Nanobody variants against Cmr5

The target is the bacterial CRISPR type III-B/RAMP module-associated protein Cmr5: MEFSKAELEKAISLLSSTIINCEKMQLKFSEGTSQHSLLRNRIKALYISKSLLSWDKTTNYTRKDLREALPPIVSIINKTKKAQSKYEKGSSQFNRFQHIIQAMLISKTFIESQINIDSEL

The starting nanobody, numbered sequentially rather than by an antibody scheme: QVQLVESGGGLVQPGGSLRLSCAASGFTSSEYSSYYMGWFRQAPGQGLEAVAAISGDGSTTYYADSVKGRFTISRDNSKNTLYLQMNSLRAEDTAVYYCAAGNVLDRGDYGLIEYWGQGTLVTVSS

The two are predicted to dock like this:
Amino acid sequence: MEFSKAELEKAISLLSSTIINCEKMQLKFSEGTSQHSLLRNRIKALYISKSLLSWDKTTNYTRKDLREALPPIVSIINKTKKAQSKYEKGSSQFNRFQHIIQAMLISKTFIESQINIDSEL
Amino acid sequence: QVQLVESGGGLVQPGGSLRLSCAASGFTSSEYSSYYMGWFRQAPGQGLEAVAAISGDGSTTYYADSVKGRFTISRDNSKNTLYLQMNSLRAEDTAVYYCAAGNVLDRGDYGLIEYWGQGTLVTVSS
């Protein structure tokens, strides 16, 4: 269940670009709309993921924050897998989706691991 | 590198028609077909509204209730192009219309859009 340095760096890069795109989109929706709320929760989950993968201790996230970060990450995985299923394994389209899925699976693993560590302490 | 450029906007009378086009450059045809494409609009003083979206293979479409039956989204993956046929135009359709490309579009979830066009103005004036 170990990830290489290269795998972590790629996942962090994808998380970073996804955050930027989500933040740009959030600015286009009014506060109080379901779209704005979805993006707020997704952005927070992506920041938590990036912090954990980067070993960044400058922001302390609660166990509640960690648990609430899982559904937005799982949502991206499920939607991307559905989109990927239309393409042949090995195609450029499939591979593009696979990189996104991998980054989110790594994120999920780190969040779940942190929740378990906190529960045992 | 990837660019989305809208065209076909302009001034039209109520009840008229316009066809918007969006040319996508920097994609191969196979790359373009993996993106969900959409049209968004922003009226003066208002927030962004999702108008229509279409899946990569064209099999799934979405329309805002305000445009159902009047607007038709389509794509041509061999030309890397997206279209919006707008019929029975109304004053409330006046807006800047944006082409967008994203990884996943679901009803109510537009959070994974990667590319935006510059916009084309549609004015419906009585």
């Amino acid at each position: 269940m170990e990830f290489s340095k290269a795998e972590l760096e790629k996942a962090i890069s994808l998380l970073s670009s996804t955050i930027i795109n989500c933040e740009k989109m959030q600015l286009k929706f009014s506060e109080g709309t379901s779209q704005h709320s979805l993006l707020r929760n997704r952005i927070k989950a992506l920041y938590i993921s990036k912090s954990l993968l980067s070993w960044d201790k400058t922001t302390n996230y609660t166990r509640k924050d960690l648990r609430e970060a899982l559904p937005p990450i799982v949502s991206i995985i499920n939607k991307t897998k559905k989109a990927q299923s239309k393409y042949e394994k090995g195609s450029s389209q499939f591979n593009r989706f696979q990189h996104i899925i991998q980054a989110m699976l790594i994120s999920k693993t780190f969040i779940e691991s942190q929740i378990n560590i906190d529960s045992e302490l | 590198q990837v660019q989305l450029v809208e065209s076909g906007g302009g001034l039209v009378q109520p009840g008229g028609s316009l066809r918007l086009s969006c040319a996508a450059s920097g994609f191969t045809s196979s790359e373009y077909s993996s993106y969900y494409m959409g049209w968004f609009r922003q009226a003066p003083g208002q927030g962004l509204e999702a108008v229509a979206a279409i899946s990569g293979d064209g099999s799934t479409t979405y329309y805002a209730d305000s445009v159902k039956g009047r607007f038709t989204i389509s794509r041509d993956n061999s030309k890397n192009t997206l279209y919006l046929q707008m019929n029975s135009l109304r004053a409330e359709d006046t807006a800047v219309y944006y082409c967008a490309a994203g990884n996943v579009l679901d009803r109510g979830d537009y959070g994974l859009i990667e590319y935006w066009g510059q916009g084309t103005l549609v004015t419906v004036s009585s």

All structures and shifts in binding described here are computed predictions, not measurements.

What happens when the nanobody takes S34I in CDR1 and S55E in CDR2? The pair is predicted to weaken binding, so the start remains the working design. Binder S34 rests against target Q93 and hydrogen-bonds to R96, while binder S55 only grazes target K86. The variant cannot be placed reliably. Losing the hydroxyl at 34 may matter, but the two changes are not separated.

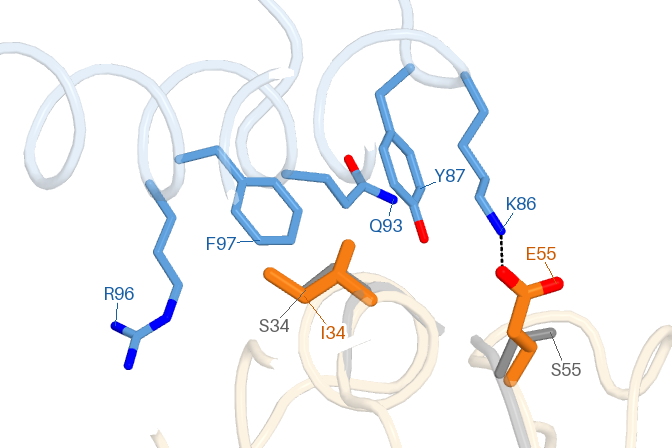
S34I and S55E near target K86, Y87, Q93, R96 and F97, with old side chains gray, new ones orange and target residues blue. Each close-up shows one of several predicted models, with close polar atoms joined by dashes; the text follows the consensus of the predictions, so the two can differ.

How do S30L in CDR1 and D106M in CDR3 fare together? They are predicted to weaken binding and are dropped. Binder S30 brushes target S92 and Q93, and binder D106 forms a salt bridge with target K79. Methionine cannot pair with that charge, a plausible cost, though there is no dependable model and S30L may contribute.

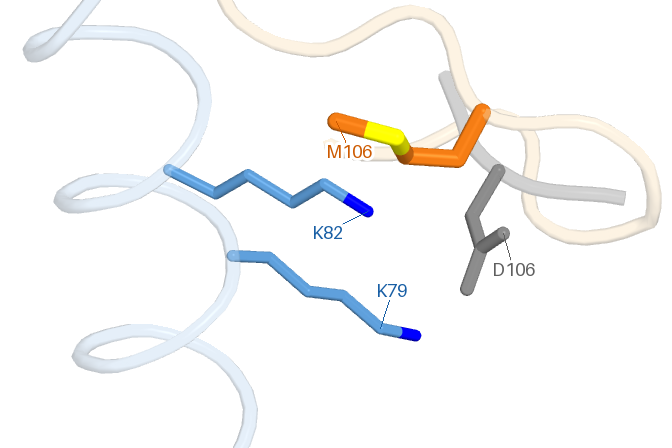
D106M beside target K79 and K82.

What does D57L do in CDR2? It is predicted to strengthen binding greatly, and it enters the working design. The aspartate forms a salt bridge with target K86, whereas leucine lies against both K86 and Y87. The lysine's hydrocarbon stem and the tyrosine ring apparently reward nonpolar packing more than a charge pair.

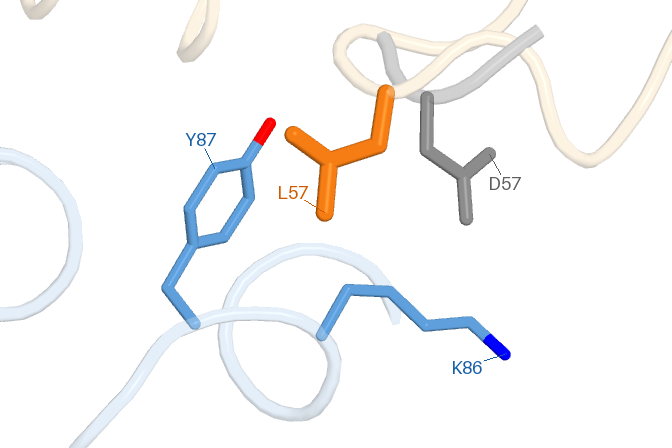
D57L beside target K86 and Y87.

What if that position becomes serine, L57S? A large weakening of binding is predicted, so leucine stays. No trustworthy arrangement of the complex emerges, but serine is probably too short and polar to replace leucine against target K86 and Y87.

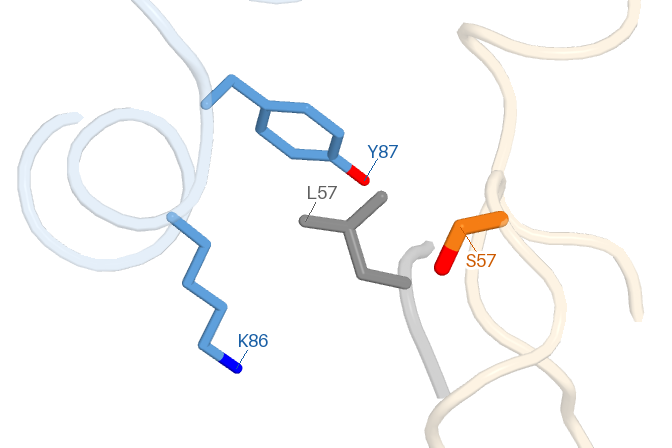
L57S beside target K86 and Y87.

Does L105F in CDR3 make a difference? It is predicted to strengthen binding and is carried forward. Neither leucine nor phenylalanine touches the target consistently, so the contacts do not explain the gain.

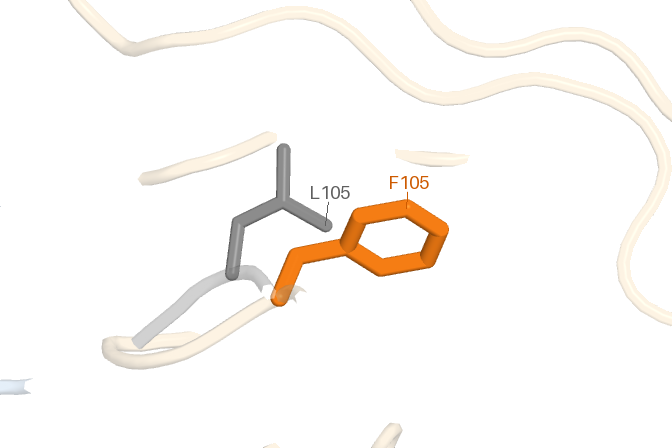
L105F, with no target residue near enough to be drawn.

What comes of combining S30T in CDR1 with V104M in CDR3? This round is predicted to strengthen binding, and both changes join the working design. Binder position 30 trades a hydrogen bond to target S92 for packing against Q93. At binder position 104, valine meets target K79, while the longer methionine also reaches I76. That added nonpolar contact may help, but neither change can be credited alone.

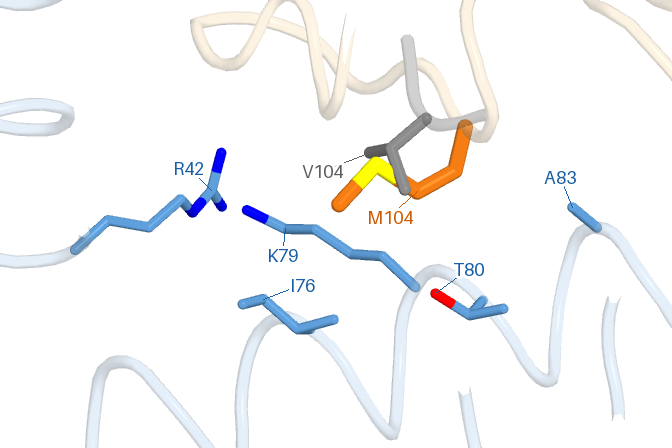
V104M among target R42, I76, K79, T80 and A83.

How does CDR2 respond to adjacent tyrosines, G56Y and L57Y? They are predicted to weaken binding sharply and are not kept. Binder G56 sits just within reach of target Y87, and binder L57 already covers target K86 and Y87. The variant has no reliable placement. The rings may crowd the site, or the loop may need glycine's flexibility.

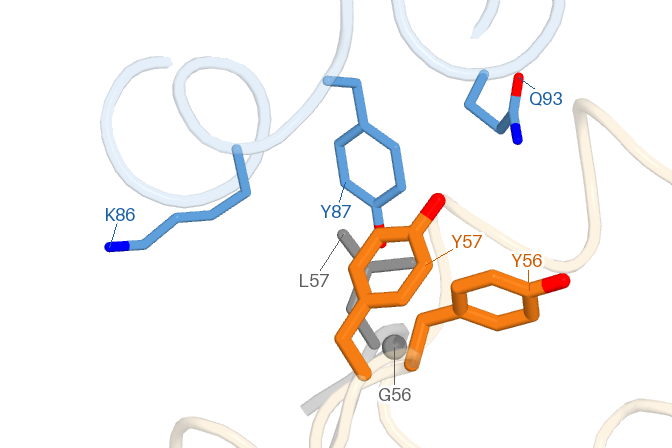
G56Y and L57Y laid onto the earlier design's pose, near target K86, Y87 and Q93.

What is the effect of G108R in CDR3? Predicted binding is essentially unchanged, and the working design keeps glycine. Either residue merely skims target Q35 and L38. Elsewhere, binder L112 gains contact with target R42, while binder Y35 loses its hydrogen bond to target R96 and binder D106 its packing against target K79. These shifts may be minor or may offset each other.

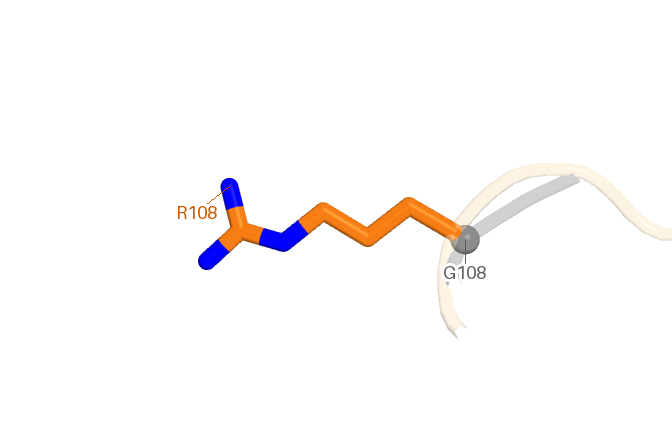
G108R, with no target residue near enough to be drawn.

What follows from N103A in CDR3? The change is predicted to weaken binding and is set aside. Asparagine hydrogen-bonds to target R96 and sits against I100, whereas alanine makes only glancing contact with A83, R96, F97 and I100. Binder Y35 also loses its hydrogen bond to target R96. Alanine seems to lack the reach and polarity this site uses.

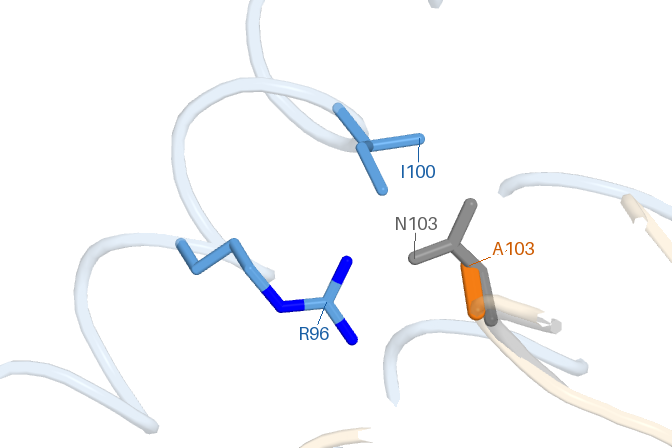
N103A beside target R96 and I100.

And N103E with M104I next door? Together they are predicted to weaken binding greatly, so neither is adopted. Glutamate replaces asparagine's contacts with a salt bridge to target R96, a hydrogen bond to Y87 and packing against F97. Isoleucine keeps target K79 but loses I76. Binder L57 also comes away from target K86 and Y87, and binder F40 from target F29. Attractive local contacts may thus come at the expense of the wider fit, though either change could be responsible.

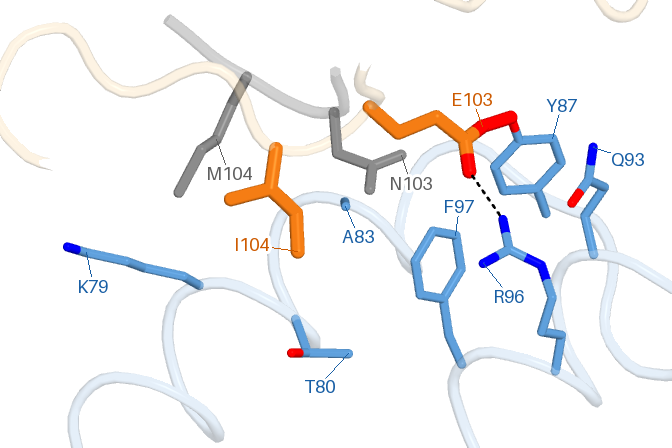
N103E and M104I, with the old binder laid onto the new pose, near target residues including K79, Y87, R96 and F97.

How does E114P in CDR3 turn out? It is predicted to weaken binding severely, and glutamate is retained. Binder E114 forms a salt bridge with target R96. Proline has no charge and constrains the backbone, and either property could explain why the variant finds no convincing position on the target.

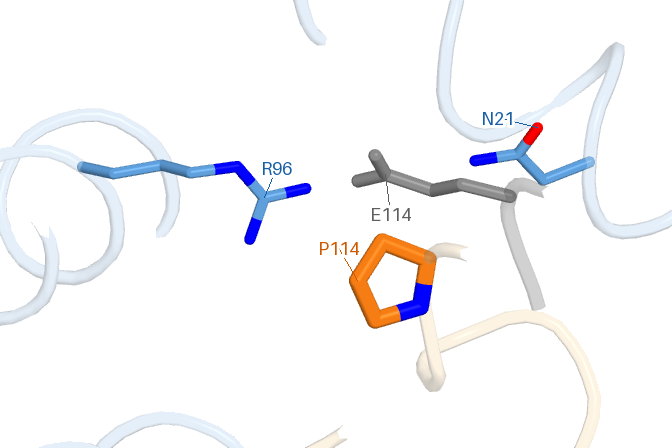
E114P beside target N21 and R96.

What about Y35V in CDR1? Binding is predicted to weaken greatly, leaving the working design as it is. Tyrosine both lies against target R96 and hydrogen-bonds to it, while valine hardly reaches it. Neighboring binder S34 also loses its backbone hydrogen bond to that arginine, suggesting that the ring helps seat this stretch of the loop.

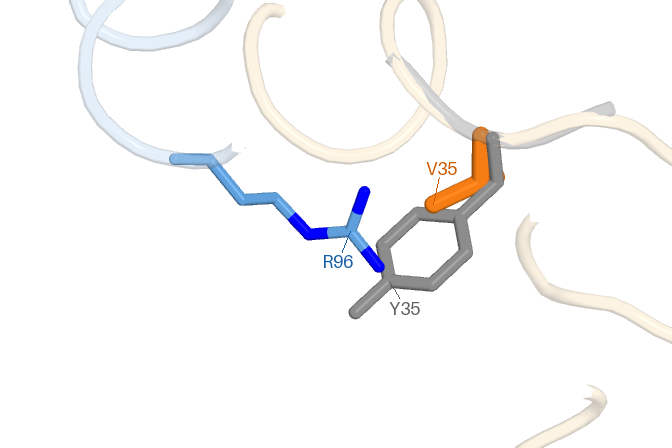
Y35V beside target R96.

Back in CDR2, what does L57T bring? The prediction is much weaker binding, so leucine is kept. Threonine still meets target Y87 but no longer K86. Farther off, binder Y35 loses its hydrogen bond to target R96, and binder Y110 and L112 lose packing against target F29 and T18, respectively. As with aspartate and serine, a smaller polar side chain seems a poor match here.

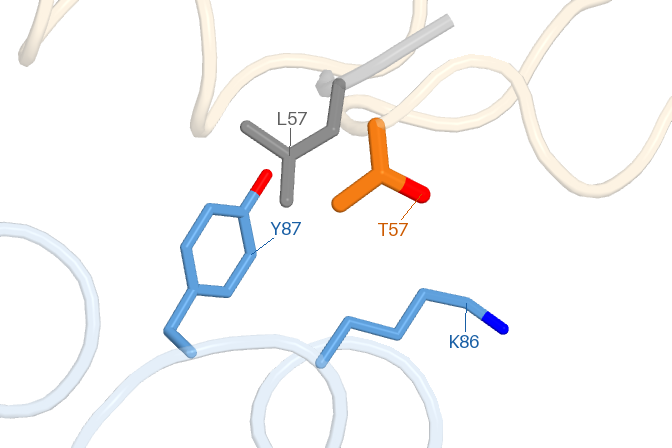
L57T beside target K86 and Y87.

What happens with G111W in CDR3? This change is predicted to weaken binding heavily and is discarded. Glycine lightly touches target M25 and R42, and the tryptophan variant cannot be positioned with any certainty. There may be no room for so large a ring between the loop and the target's helices.

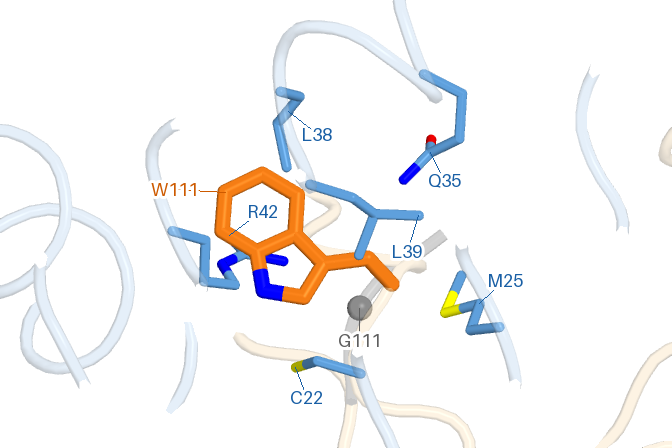
G111W laid onto the earlier design's pose, among target C22, M25, Q35, L38, L39 and R42.

How does N103D, an amide-to-acid swap in CDR3, compare? It is predicted to weaken binding greatly, and asparagine stays. No reliable complex shows what becomes of the contacts with target R96 and I100. Since the two side chains are nearly the same shape, the site probably prefers a neutral group able to donate hydrogen bonds, despite the nearby arginine.

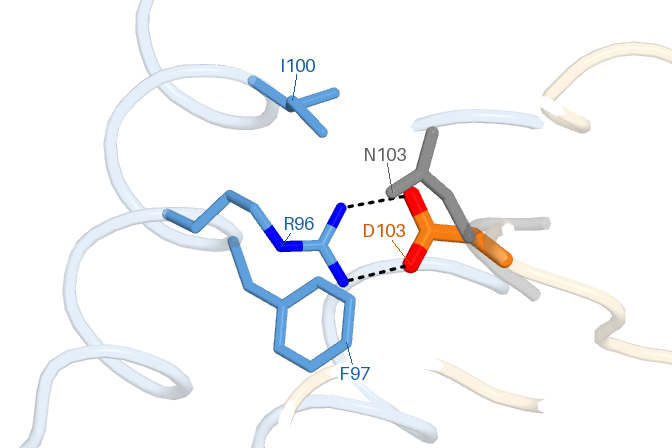
N103D beside target R96, F97 and I100.

What results from Y35F in CDR1 plus E114S in CDR3? The round is predicted to weaken binding by a wide margin and is not carried forward. Phenylalanine still rests on target R96 but cannot make tyrosine's hydrogen bond. Serine gives up the salt bridge to that arginine and only brushes target N21. Binder F40 and Y110 also lose contact with target F29, and Y110 its backbone hydrogen bond to target Q35. Removing polar partners of R96 is a likely cause, with each change's share unknown.

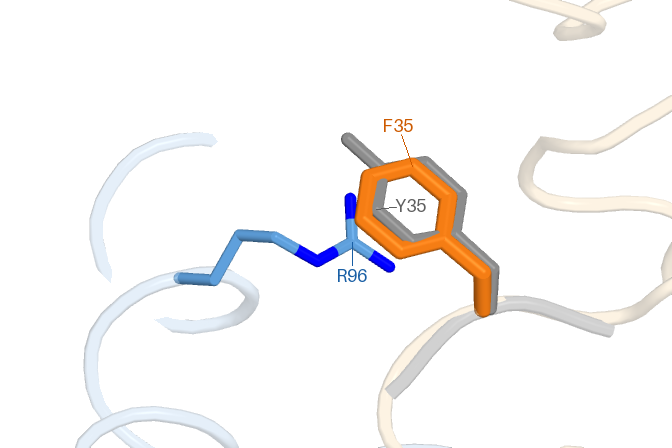
Y35F beside target R96.

Does Y110W in CDR3 alter the picture? It is predicted to weaken binding, so tyrosine remains. Tyrosine nestles against target M25, F29 and Q35. Tryptophan preserves the packing and backbone hydrogen bond at Q35 but leaves M25 and F29. Target R96 also loses its hydrogen bond with binder Y35 and its salt bridge with binder E114. The larger ring seems to fit this patch less well.

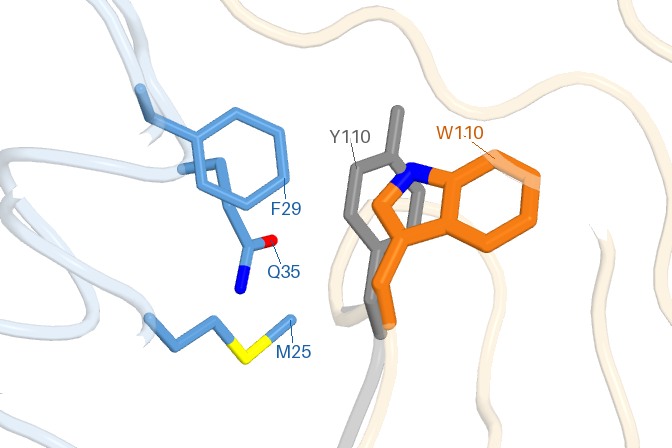
Y110W beside target M25, F29 and Q35.

What does E114H do in CDR3? Weaker binding is predicted, and the change is left out. Histidine only grazes target N21 and R96, where glutamate makes a salt bridge to the latter. Binder L112 gains contact with target R42, while binder Y35 loses its hydrogen bond to target R96. Together with the proline and serine variants, this points to a preference for negative charge at 114.

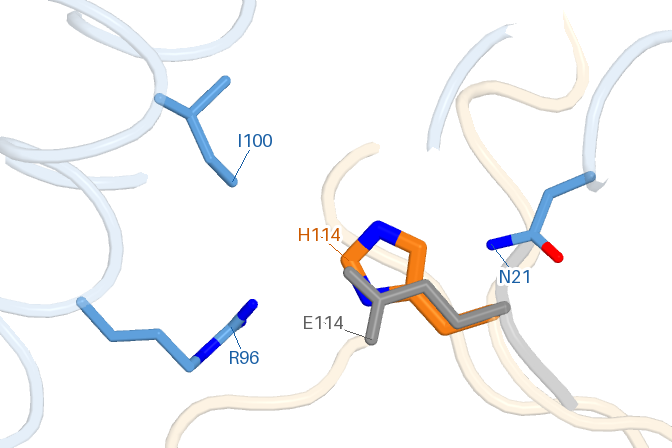
E114H beside target N21, R96 and I100.

The best design overall carries S30T, D57L, V104M and L105F. Its interface is modelled with confidence, and it is predicted to bind far more strongly than the start.

Its sequence: QVQLVESGGGLVQPGGSLRLSCAASGFTSTEYSSYYMGWFRQAPGQGLEAVAAISGLGSTTYYADSVKGRFTISRDNSKNTLYLQMNSLRAEDTAVYYCAAGNMFDRGDYGLIEYWGQGTLVTVSS

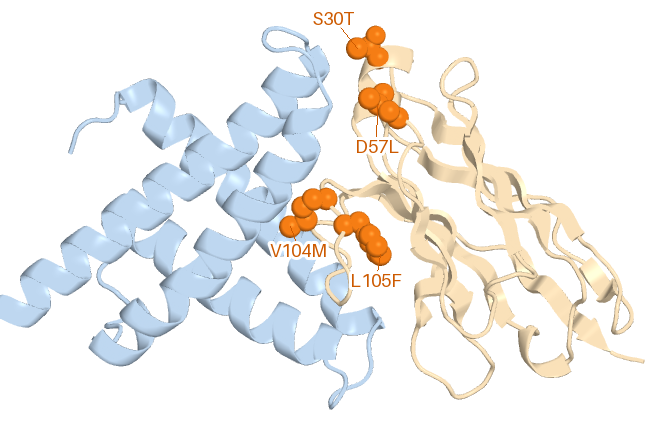
The whole final complex, with the target pale blue, the binder pale orange and the side chains that differ from the start as orange spheres.

The predictions favor a binder that surrounds target R96 with suitable partners: a tyrosine at 35 for packing and hydrogen bonding, a neutral asparagine at 103, a negatively charged glutamate at 114 and probably a small hydroxyl side chain at 34. They also favor nonpolar leucine at binder position 57, against target K86 and Y87, and tyrosine at 110, against target M25, F29 and Q35. Binder T30 and M104 are favored as a pair, with methionine reaching target I76, and binder F105 helps for reasons the contacts do not reveal. Binder D109 pairs with target R42 and K79, and framework residues F40, L48 and W116 cover the target's K28 and F29 patch, though no round varies them.

The predictions argue against small polar residues at binder position 57, alanine or an acid at 103, valine at 35, loss of the charge at 114, tryptophan at 110 or 111, and paired tyrosines at 56 and 57. A positive residue on this target does not always call for an acid opposite it, and the favored side chains are those that fit locally while keeping the rest of the interface seated.